Target, a bacterial HEPN domain-containing protein: MTEEVAALVKYRLQAAQDSLEEAELLLKEEKYRGAMNRVYYSMFYATLALLATRQLSAAKHSGVMSLFHKEFVKAGVFPKEVAKFLTIAFDLRTKSDYKDVMAPAKERVEELLGDAKVFVAKSREVAEELLTMRNVDNSSSGLESTGLIRGFTL

Starting binder, a nanobody (VHH) of 124 residues: QVQLVESGGGLVQAGGSLRLSCAASGREQSKNVMGWFRQAPGKEREFVAAIAKIVGLAYYADSVKGRFTISRDNAKNTVYLQMNSLKPEDTAVYYCAAIQYKFGQSYNELYKYWGQGTQVTVSS

This is the structural model for those sequences.
């Protein structure tokens, strides 16, 4: 069970990384709408990886956003300033799908790709630590949730 | 590779308090989850507490919840175990340990680095 969760997390983080690489390729080919699409999906897959660490899922993208904000951002597990990159990209994706929206400028794509790299890296760090914390007592099936600790010491 | 050095052990009367320290040195220590284990004479080593660096979570064995507090000073790469309301059954050698987890690795190898241990003795 724990190994299955870790495998799913790893798979989703790999999908996030693959999407970043696709975005870079599309950016170099001046395919800005496609690059922005891959920017969004890089962060969406990373978010799915985070949800998997808590065995959470949702059928809709908006449900994924809601769970992520409730369980990771509001809970203080994931930084708000990084989390906003997903929200921005989601809003841009939704508007881009609506028609008659101009392709994003190169500079905008470059900015959000940089933001997505930060988001994916943070997601990997948080996901790895959460998986580690599930087994810190060295038990073979310690999947008991750890509570959030307010006021952790620096 | 990481080196861990414990300090703060000693003799204390039941009901008393001690604070253990574990200083970490070496490469990559800033990302490790760190914990405390203990081993009493004639018993197997048992988990006491662990603390994450990034997400700020702590986890405790049931036997120490409410009495022990684990904390971390990231600037000093040091983890502390504040032990209050000590009981004779808390008598043990306390070990600091650090995790080097990678996806797909067996959890049987979770703790890679161990300190030398520090003796805590609680007299009645």
């Amino acid at each position: 069970m724990t190994e299955e969760v870790a495998a799913l997390v790893k798979y989703r983080l790999q999908a996030a990384q693959d999407s970043l690489e696709e975005a870079e390729l599309l950016l170099k080919e001046e395919k800005y709408r496609g690059a922005m699409n891959r920017v969004y999906y890089s962060m969406f897959y990373a978010t799915l990886a985070l949800l998997a660490t808590r065995q959470l899922s949702a059928a809709k993208h908006s449900g994924v956003m809601s769970l992520f904000h409730k369980e990771f951002v509001k809970a203080g597990v994931f930084p708000k300033e990084v989390a906003k990159f997903l929200t921005i990209a989601f809003d841009l994706r939704t508007k881009s799908d609506y028609k008659d929206v101009m392709a994003p400028a190169k500079e905008r794509v470059e900015e959000l790709l940089g933001d997505a790299k930060v988001f994916v890296a943070k997601s990997r760090e948080v996901a790895e630590e959460l998986l580690t914390m599930r087994n810190v007592d060295n038990s073979s099936s310690g999947l008991e949730s750890t509570g959030l600790i307010r006021g952790f010491t620096l | 590779q990481v080196q861990l050095v414990e300090s703060g052990g000693g003799l204390v009367q039941a009901g008393g308090s001690l604070r253990l320290s574990c200083a970490a040195s070496g490469r990559e220590q800033s990302k490790n989850v760190m914990g405390w284990f203990r081993q009493a004479p004639g018993k197997e080593r048992e988990f006491v507490a662990a603390i994450a660096k990034i997400v700020g979570l702590a986890y405790y064995a049931d036997s120490v919840k409410g009495r022990f507090t684990i904390s971390r000073d990231n600037a000093k790469n040091t983890v502390y175990l504040q032990m209050n309301s000590l009981k004779p059954e808390d008598t043990a050698v306390y070990y600091c340990a650090a995790i080097q987890y990678k996806f797909g690795q067996s959890y049987n190898e979770l703790y890679k680095y161990w300190g030398q241990g520090t003796q805590v003795t609680v007299s009645s």

The site is a largely helical surface of the target, where hydrophobic V9, L131, M133 and V136 lie among charged K10, E125, E128 and E129. The binder's CDR3 reaches from target K10 across to V136, while its CDR2 lies over E129 and M133, with help from CDR1 and the framework. Numbering runs sequentially along each chain and follows no antibody scheme.

All structures and binding effects here come from computation, not measurement. Each round mutates the binder and compares the result with the reference, the best design so far.

## Round 1: positions 103 and 111

In CDR3, F103 rests against target V9, K10, L13, E128 and L131, while Y111 lies on target V136 and hydrogen-bonds to its backbone. Would you expect F103W/Y111I to loosen the binder's modelled hold?

No, it is predicted to tighten it, and this variant becomes the reference. W103 trades target L13 for A6 and adds a hydrogen bond to E128, while I111 makes no lasting contact. The pose shifts, bringing new contacts that include a hydrogen bond from the binder's G104 backbone to target K10. Tryptophan plausibly suits this mixed patch because it offers both a broad ring and an NH donor, though the two mutations cannot be credited separately.

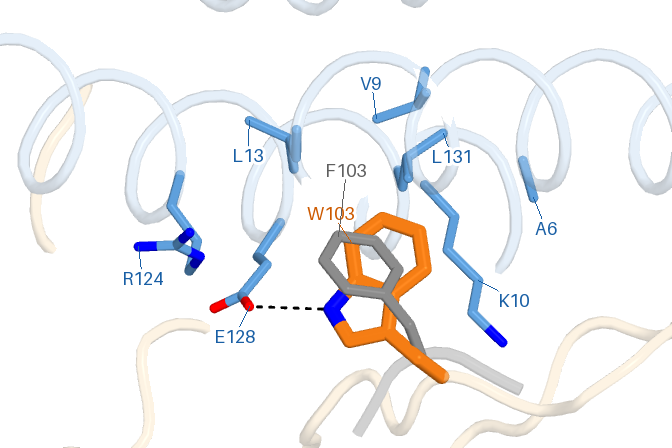
F103W beside target A6, V9, K10, L13, E128 and L131, with the old side chain in gray, the new one in orange and target residues in blue. Here and below, any dashes link polar atoms that lie close in one sampled model; the text goes by what most predictions agree on, which may be fewer bonds.

## Round 2: positions 101 and 103

Binder Y101 leans on target L131, and nearby W103 spans the patch from A6 to L131. Does Y101H/W103M make this a better binder in the model?

No, the prediction is for a far worse one, and the reference stays. The variant has no reliable pose from which to read contacts. Histidine is smaller than tyrosine, and methionine has neither tryptophan's ring nor its donor, so either could undermine this part of CDR3.

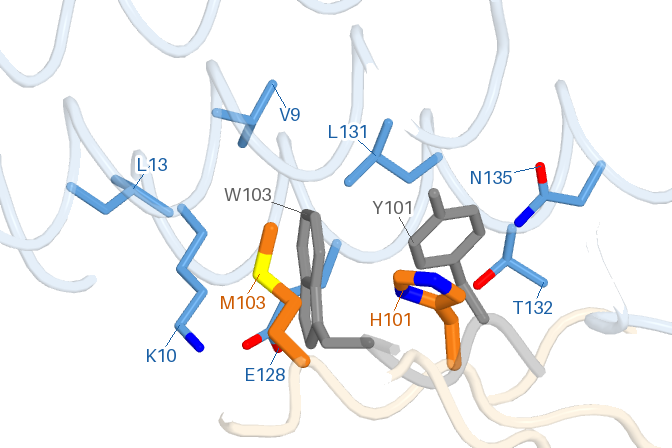
Y101H/W103M near target V9, K10, L13, E128, L131 and T132.

## Round 3: positions 106 and 111

In CDR3, S106 only grazes target E3, and I111 has no consistent contact with the target. Can you tell whether S106A/I111V affects predicted binding?

It seems to: modelled binding weakens sharply, no pose can be trusted, and both mutations are dropped. The old contacts do not explain so large a loss. One or both residues may support the shape of the loop.

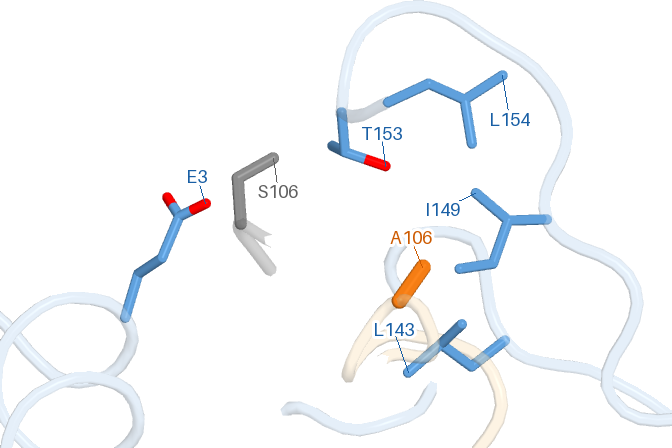
S106A, with the variant laid onto the earlier design's pose, near target E3, L143 and I149.

## Round 4: position 33

V33, in CDR1, sits against target T132 and M133. Which tag fits predicted binding with V33L: better, worse or tie?

Worse, by a wide margin, so valine stays. The model finds no dependable placement for this variant. Leucine is longer and branches farther from the backbone, and it probably fits poorly in a space that suits compact valine.

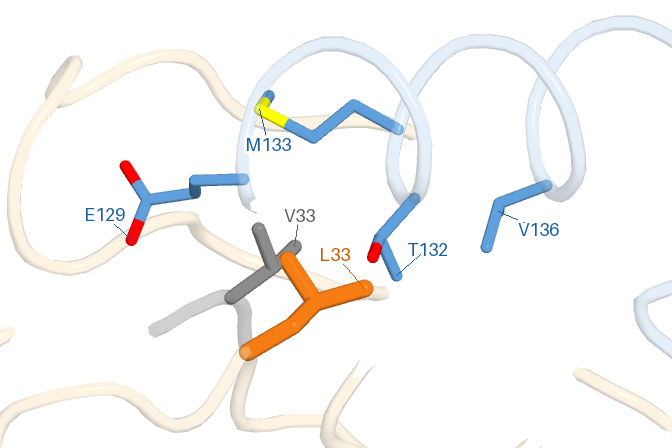
V33L beside target E129, T132, M133 and V136.

## Round 5: position 108

N108, in CDR3, just brushes target E3 and A6. Is computed binding gained or reduced with N108F?

Gained, and F108 joins the reference. The ring presses against target A6 and N135. As the pose adjusts, binder I99 picks up target V136 and binder Y101 picks up E128. A large nonpolar side chain likely fills space that asparagine leaves open, and with only one mutation made, the predicted gain can be assigned to it.

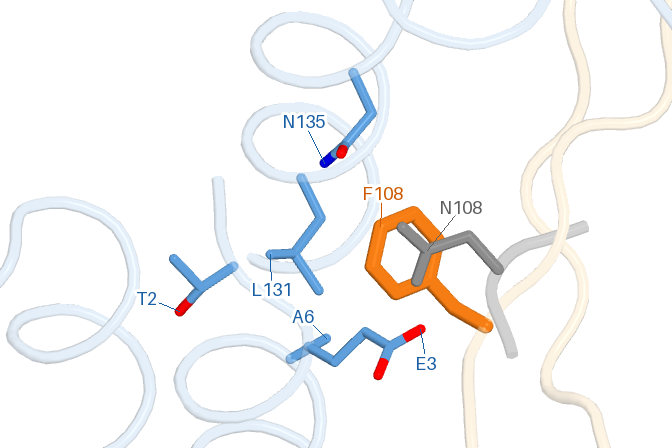
N108F near target E3, A6, L131 and N135.

## Round 6: position 113

Y113, at the end of CDR3, has no regular contact with the target. Would you expect Y113N to loosen the predicted hold?

No, the modelled hold is about the same, and the reference keeps tyrosine. The pose moves, but N113 does not engage the target either. This side chain appears to contribute little to the interface.

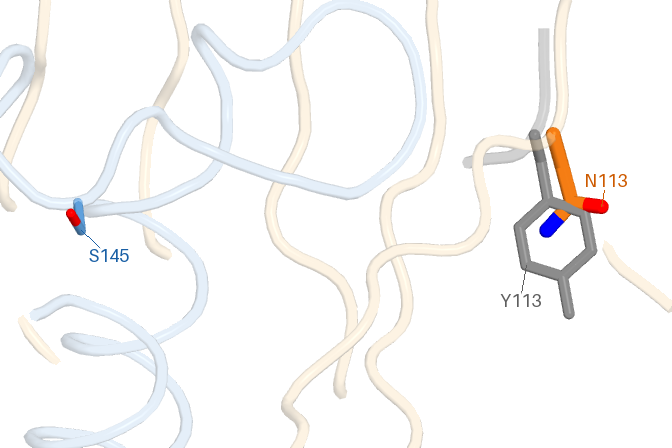
Y113N with target S145.

## Round 7: position 57

L57, in CDR2, makes only glancing contact with target V77, L130 and M133. Does L57M make this a better binder by prediction?

No, it comes out much the same and is not adopted. M57 still skims target L130 and M133, and in the shifted pose binder I99 loses target T132. Two hydrophobic side chains of similar size are probably interchangeable at such a loose contact.

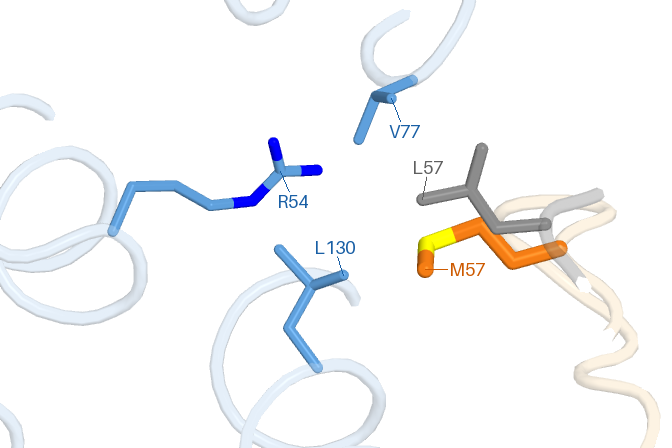
L57M near target R54, V77 and L130.

## Round 8: position 56

G56, in CDR2, makes no sustained contact, although it directly follows three binder residues whose backbones hydrogen-bond to target E129. Can you tell whether G56P affects modelled binding?

It seems to: predicted binding improves, and the mutation is carried forward. The pose shifts and P56 settles against G76 in a target loop. Proline supplies a small nonpolar surface, and its rigidity may also steady the stretch of CDR2 that holds E129.

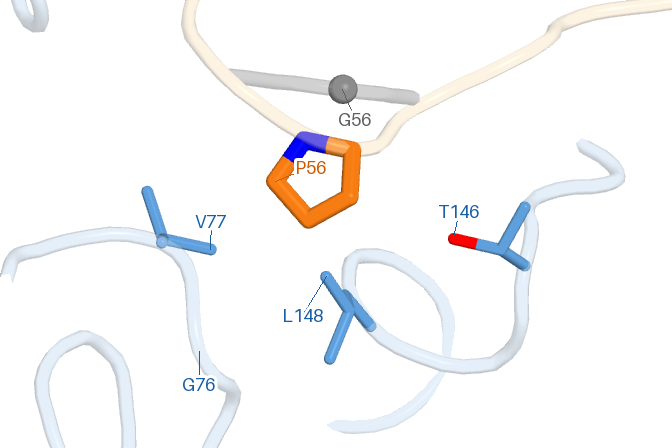
G56P, with the old binder laid onto the new pose, near target G76, V77, T146 and L148.

## Round 9: position 58

A58, also in CDR2, lightly touches target M133. Which tag does the prediction give A58G: better, worse or tie?

Worse, so alanine remains. G58 has no stable contact, and its neighbours rearrange. Binder Y59 gains target M133, I149 and F152 but gives up D137, while binder A50 loses target V136 and binder A52 loses M133. Glycine may make the backbone too flexible to keep these small residues seated.

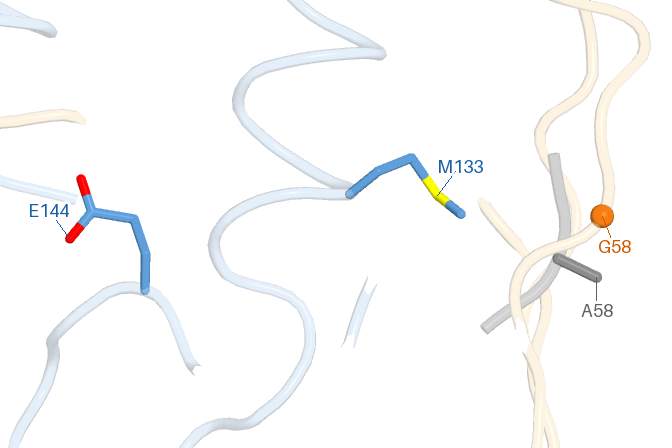
A58G near target M133 and E144.

## Round 10: positions 57 and 103

Binder L57 grazes target L130 and M133, while W103 covers target A6, V9, K10, E128 and L131 and hydrogen-bonds to E128. Is predicted binding gained or reduced with L57D/W103Y?

Greatly reduced, and neither mutation is kept. Y103 retains only target K10, and in the altered pose the binder's G104 backbone loses its bond to that lysine. D57 makes faint contact with target R54, L130 and M133. The lost coverage at 103 is a likely cause, but placing a charge beside hydrophobic residues could cost something too.

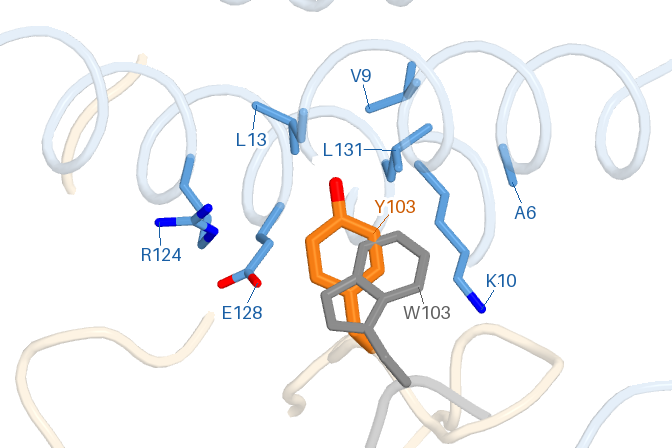
W103Y beside target A6, V9, K10, L13, E128 and L131.

## Round 11: positions 50 and 101

A50, in CDR2, nestles against target M133 and V136. Binder Y101 now lies along target E128 and hydrogen-bonds to it. Would you expect A50V/Y101R to loosen the computed hold?

Yes, it is predicted to loosen, and the reference stands. V50 keeps the same partners, R101 forms a salt bridge with target E128, and the shifted pose lets the binder's Q105 backbone bond to target K10. These contacts do not account for the decline. Valine may crowd its spot, or flexible arginine may be a poor substitute for the ring.

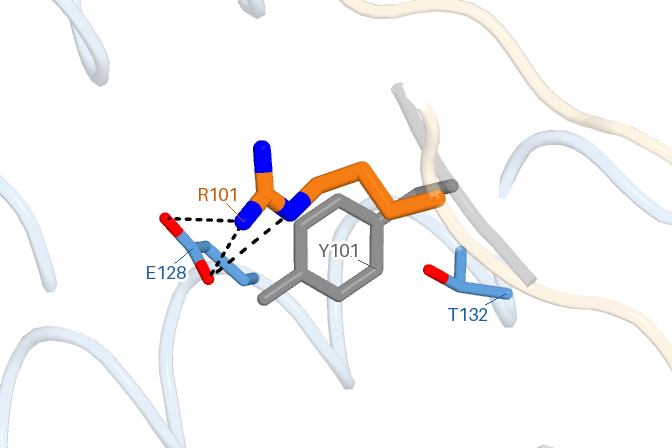
Y101R beside target E128 and T132.

## Round 12: position 33

Binder V33 still rests on target T132 and M133, but the reference has acquired F108 and P56 since round 4. Does V33L make this version a better binder in the model?

No, a worse one by prediction, and it is again set aside. This time there is a pose to read, and L33 touches the same two target residues. Binder Y59 gains target M133 but loses D137, binder A50 loses target V136, and binder W103 loses its packing against target E128. The longer side chain seems to nudge the binder out of place, which would fit both leucine results.

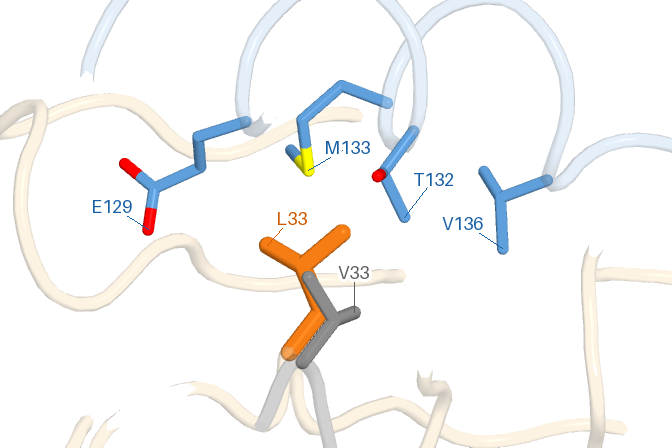
V33L among target E129, T132, M133 and V136.

## Round 13: positions 32 and 105

N32, in CDR1, has no persistent target contact, and Q105, in CDR3, only brushes target K10. Can you tell whether N32S/Q105E affects computed binding?

It seems to: predicted binding improves, and the pair enters the reference. Neither new residue touches the target consistently, so there is no salt bridge to K10 to credit. The pose shifts, with binder L57 gaining target F152 and binder Y59 trading target D137 for S145. The benefit may be indirect, and it cannot be assigned to either mutation alone.

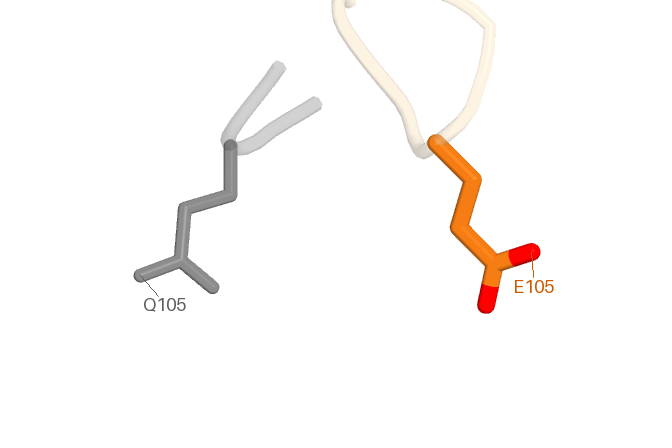
Q105E, with the old binder laid onto the new pose and no target residue close enough to draw.

## Round 14: positions 33 and 112

Binder V33 now contacts target E129, T132 and M133, while K112, in CDR3, skims target V136 and N138. Which tag fits modelled binding with V33A/K112F: better, worse or tie?

Worse, and both mutations are left behind. A33 hardly reaches target T132 and M133, while F112 finds target S139 and G147. In the shifted pose, binder L57 and Y59 lose target F152 and S145, respectively. Alanine may be too small where leucine seems too long, although K112F could share the blame.

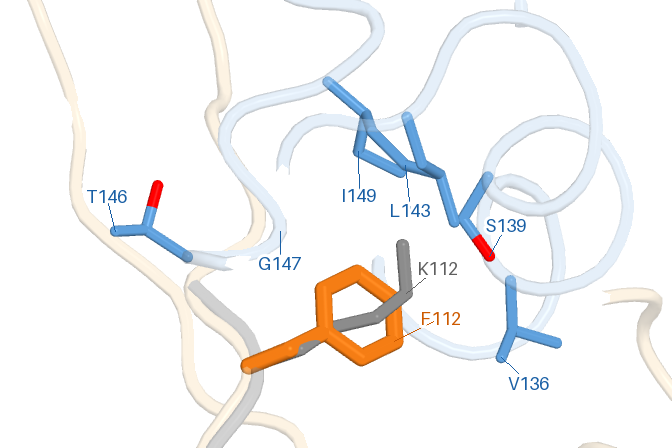
K112F, with the old binder laid onto the new pose, near target V136, S139, L143 and G147.

## Round 15: position 54

I54, in CDR2, lies across target E125 and E129, and its backbone hydrogen-bonds to E129. Is predicted binding gained or reduced with I54T?

Reduced, so isoleucine stays. T54 keeps the backbone bond and adds another hydrogen bond to target E129, but it no longer packs against either glutamate. Binder V33 also loses that contact with target E129. Covering the nonpolar stems of these acidic side chains appears to be worth more than the extra polar bond.

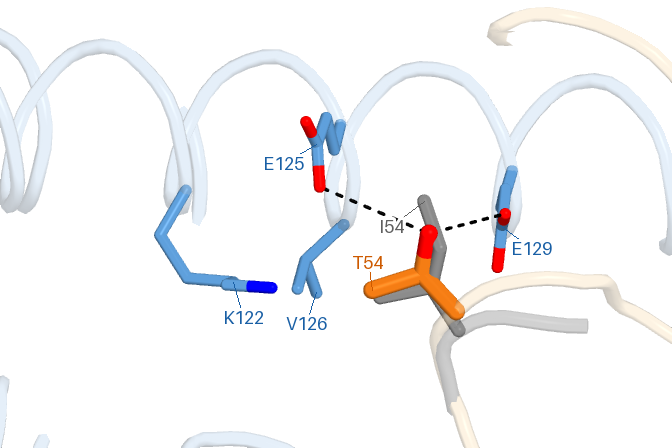
I54T beside target K122, E125, V126 and E129.

## The resulting design

The best design is the reference from round 13, carrying N32S/G56P/F103W/Q105E/N108F/Y111I. It is predicted to bind far better than the starting nanobody, and its interface is modelled with confidence.

Final sequence: QVQLVESGGGLVQAGGSLRLSCAASGREQSKSVMGWFRQAPGKEREFVAAIAKIVPLAYYADSVKGRFTISRDNAKNTVYLQMNSLKPEDTAVYYCAAIQYKWGESYFELIKYWGQGTQVTVSS

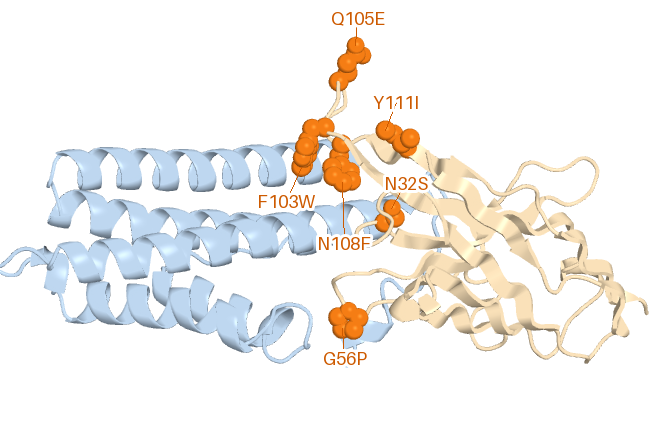
The whole final complex, with the target in pale blue, the binder in pale orange and side chains that differ from the start as orange spheres.

## What does this target want from a binder?

The predictions favor large aromatic side chains in CDR3. Binder W103 covers target A6, K10, E128 and L131, and both it and Y101 hydrogen-bond to E128. Binder F108 ends up against target E128, L131 and T132. Variants that replace Y101 or W103 all fare worse, though each carries two mutations.

Around target E129, the modelled interface relies on backbone hydrogen bonds from binder residues 53 to 55, with hydrophobic isoleucine at 54 and rigid proline at 56. Over target T132, M133 and V136, it favors compact nonpolar side chains, namely binder V33, A50 and A52, with F47, Y59 and I99 completing the cover of V136.

The predictions argue against leucine at binder position 33, glycine at 58, and giving up packing for a hydrogen bond at 54. They tolerate methionine at 57 and asparagine at 113. Sparse contact is still no guarantee that a position is free to change, as S106A/I111V shows.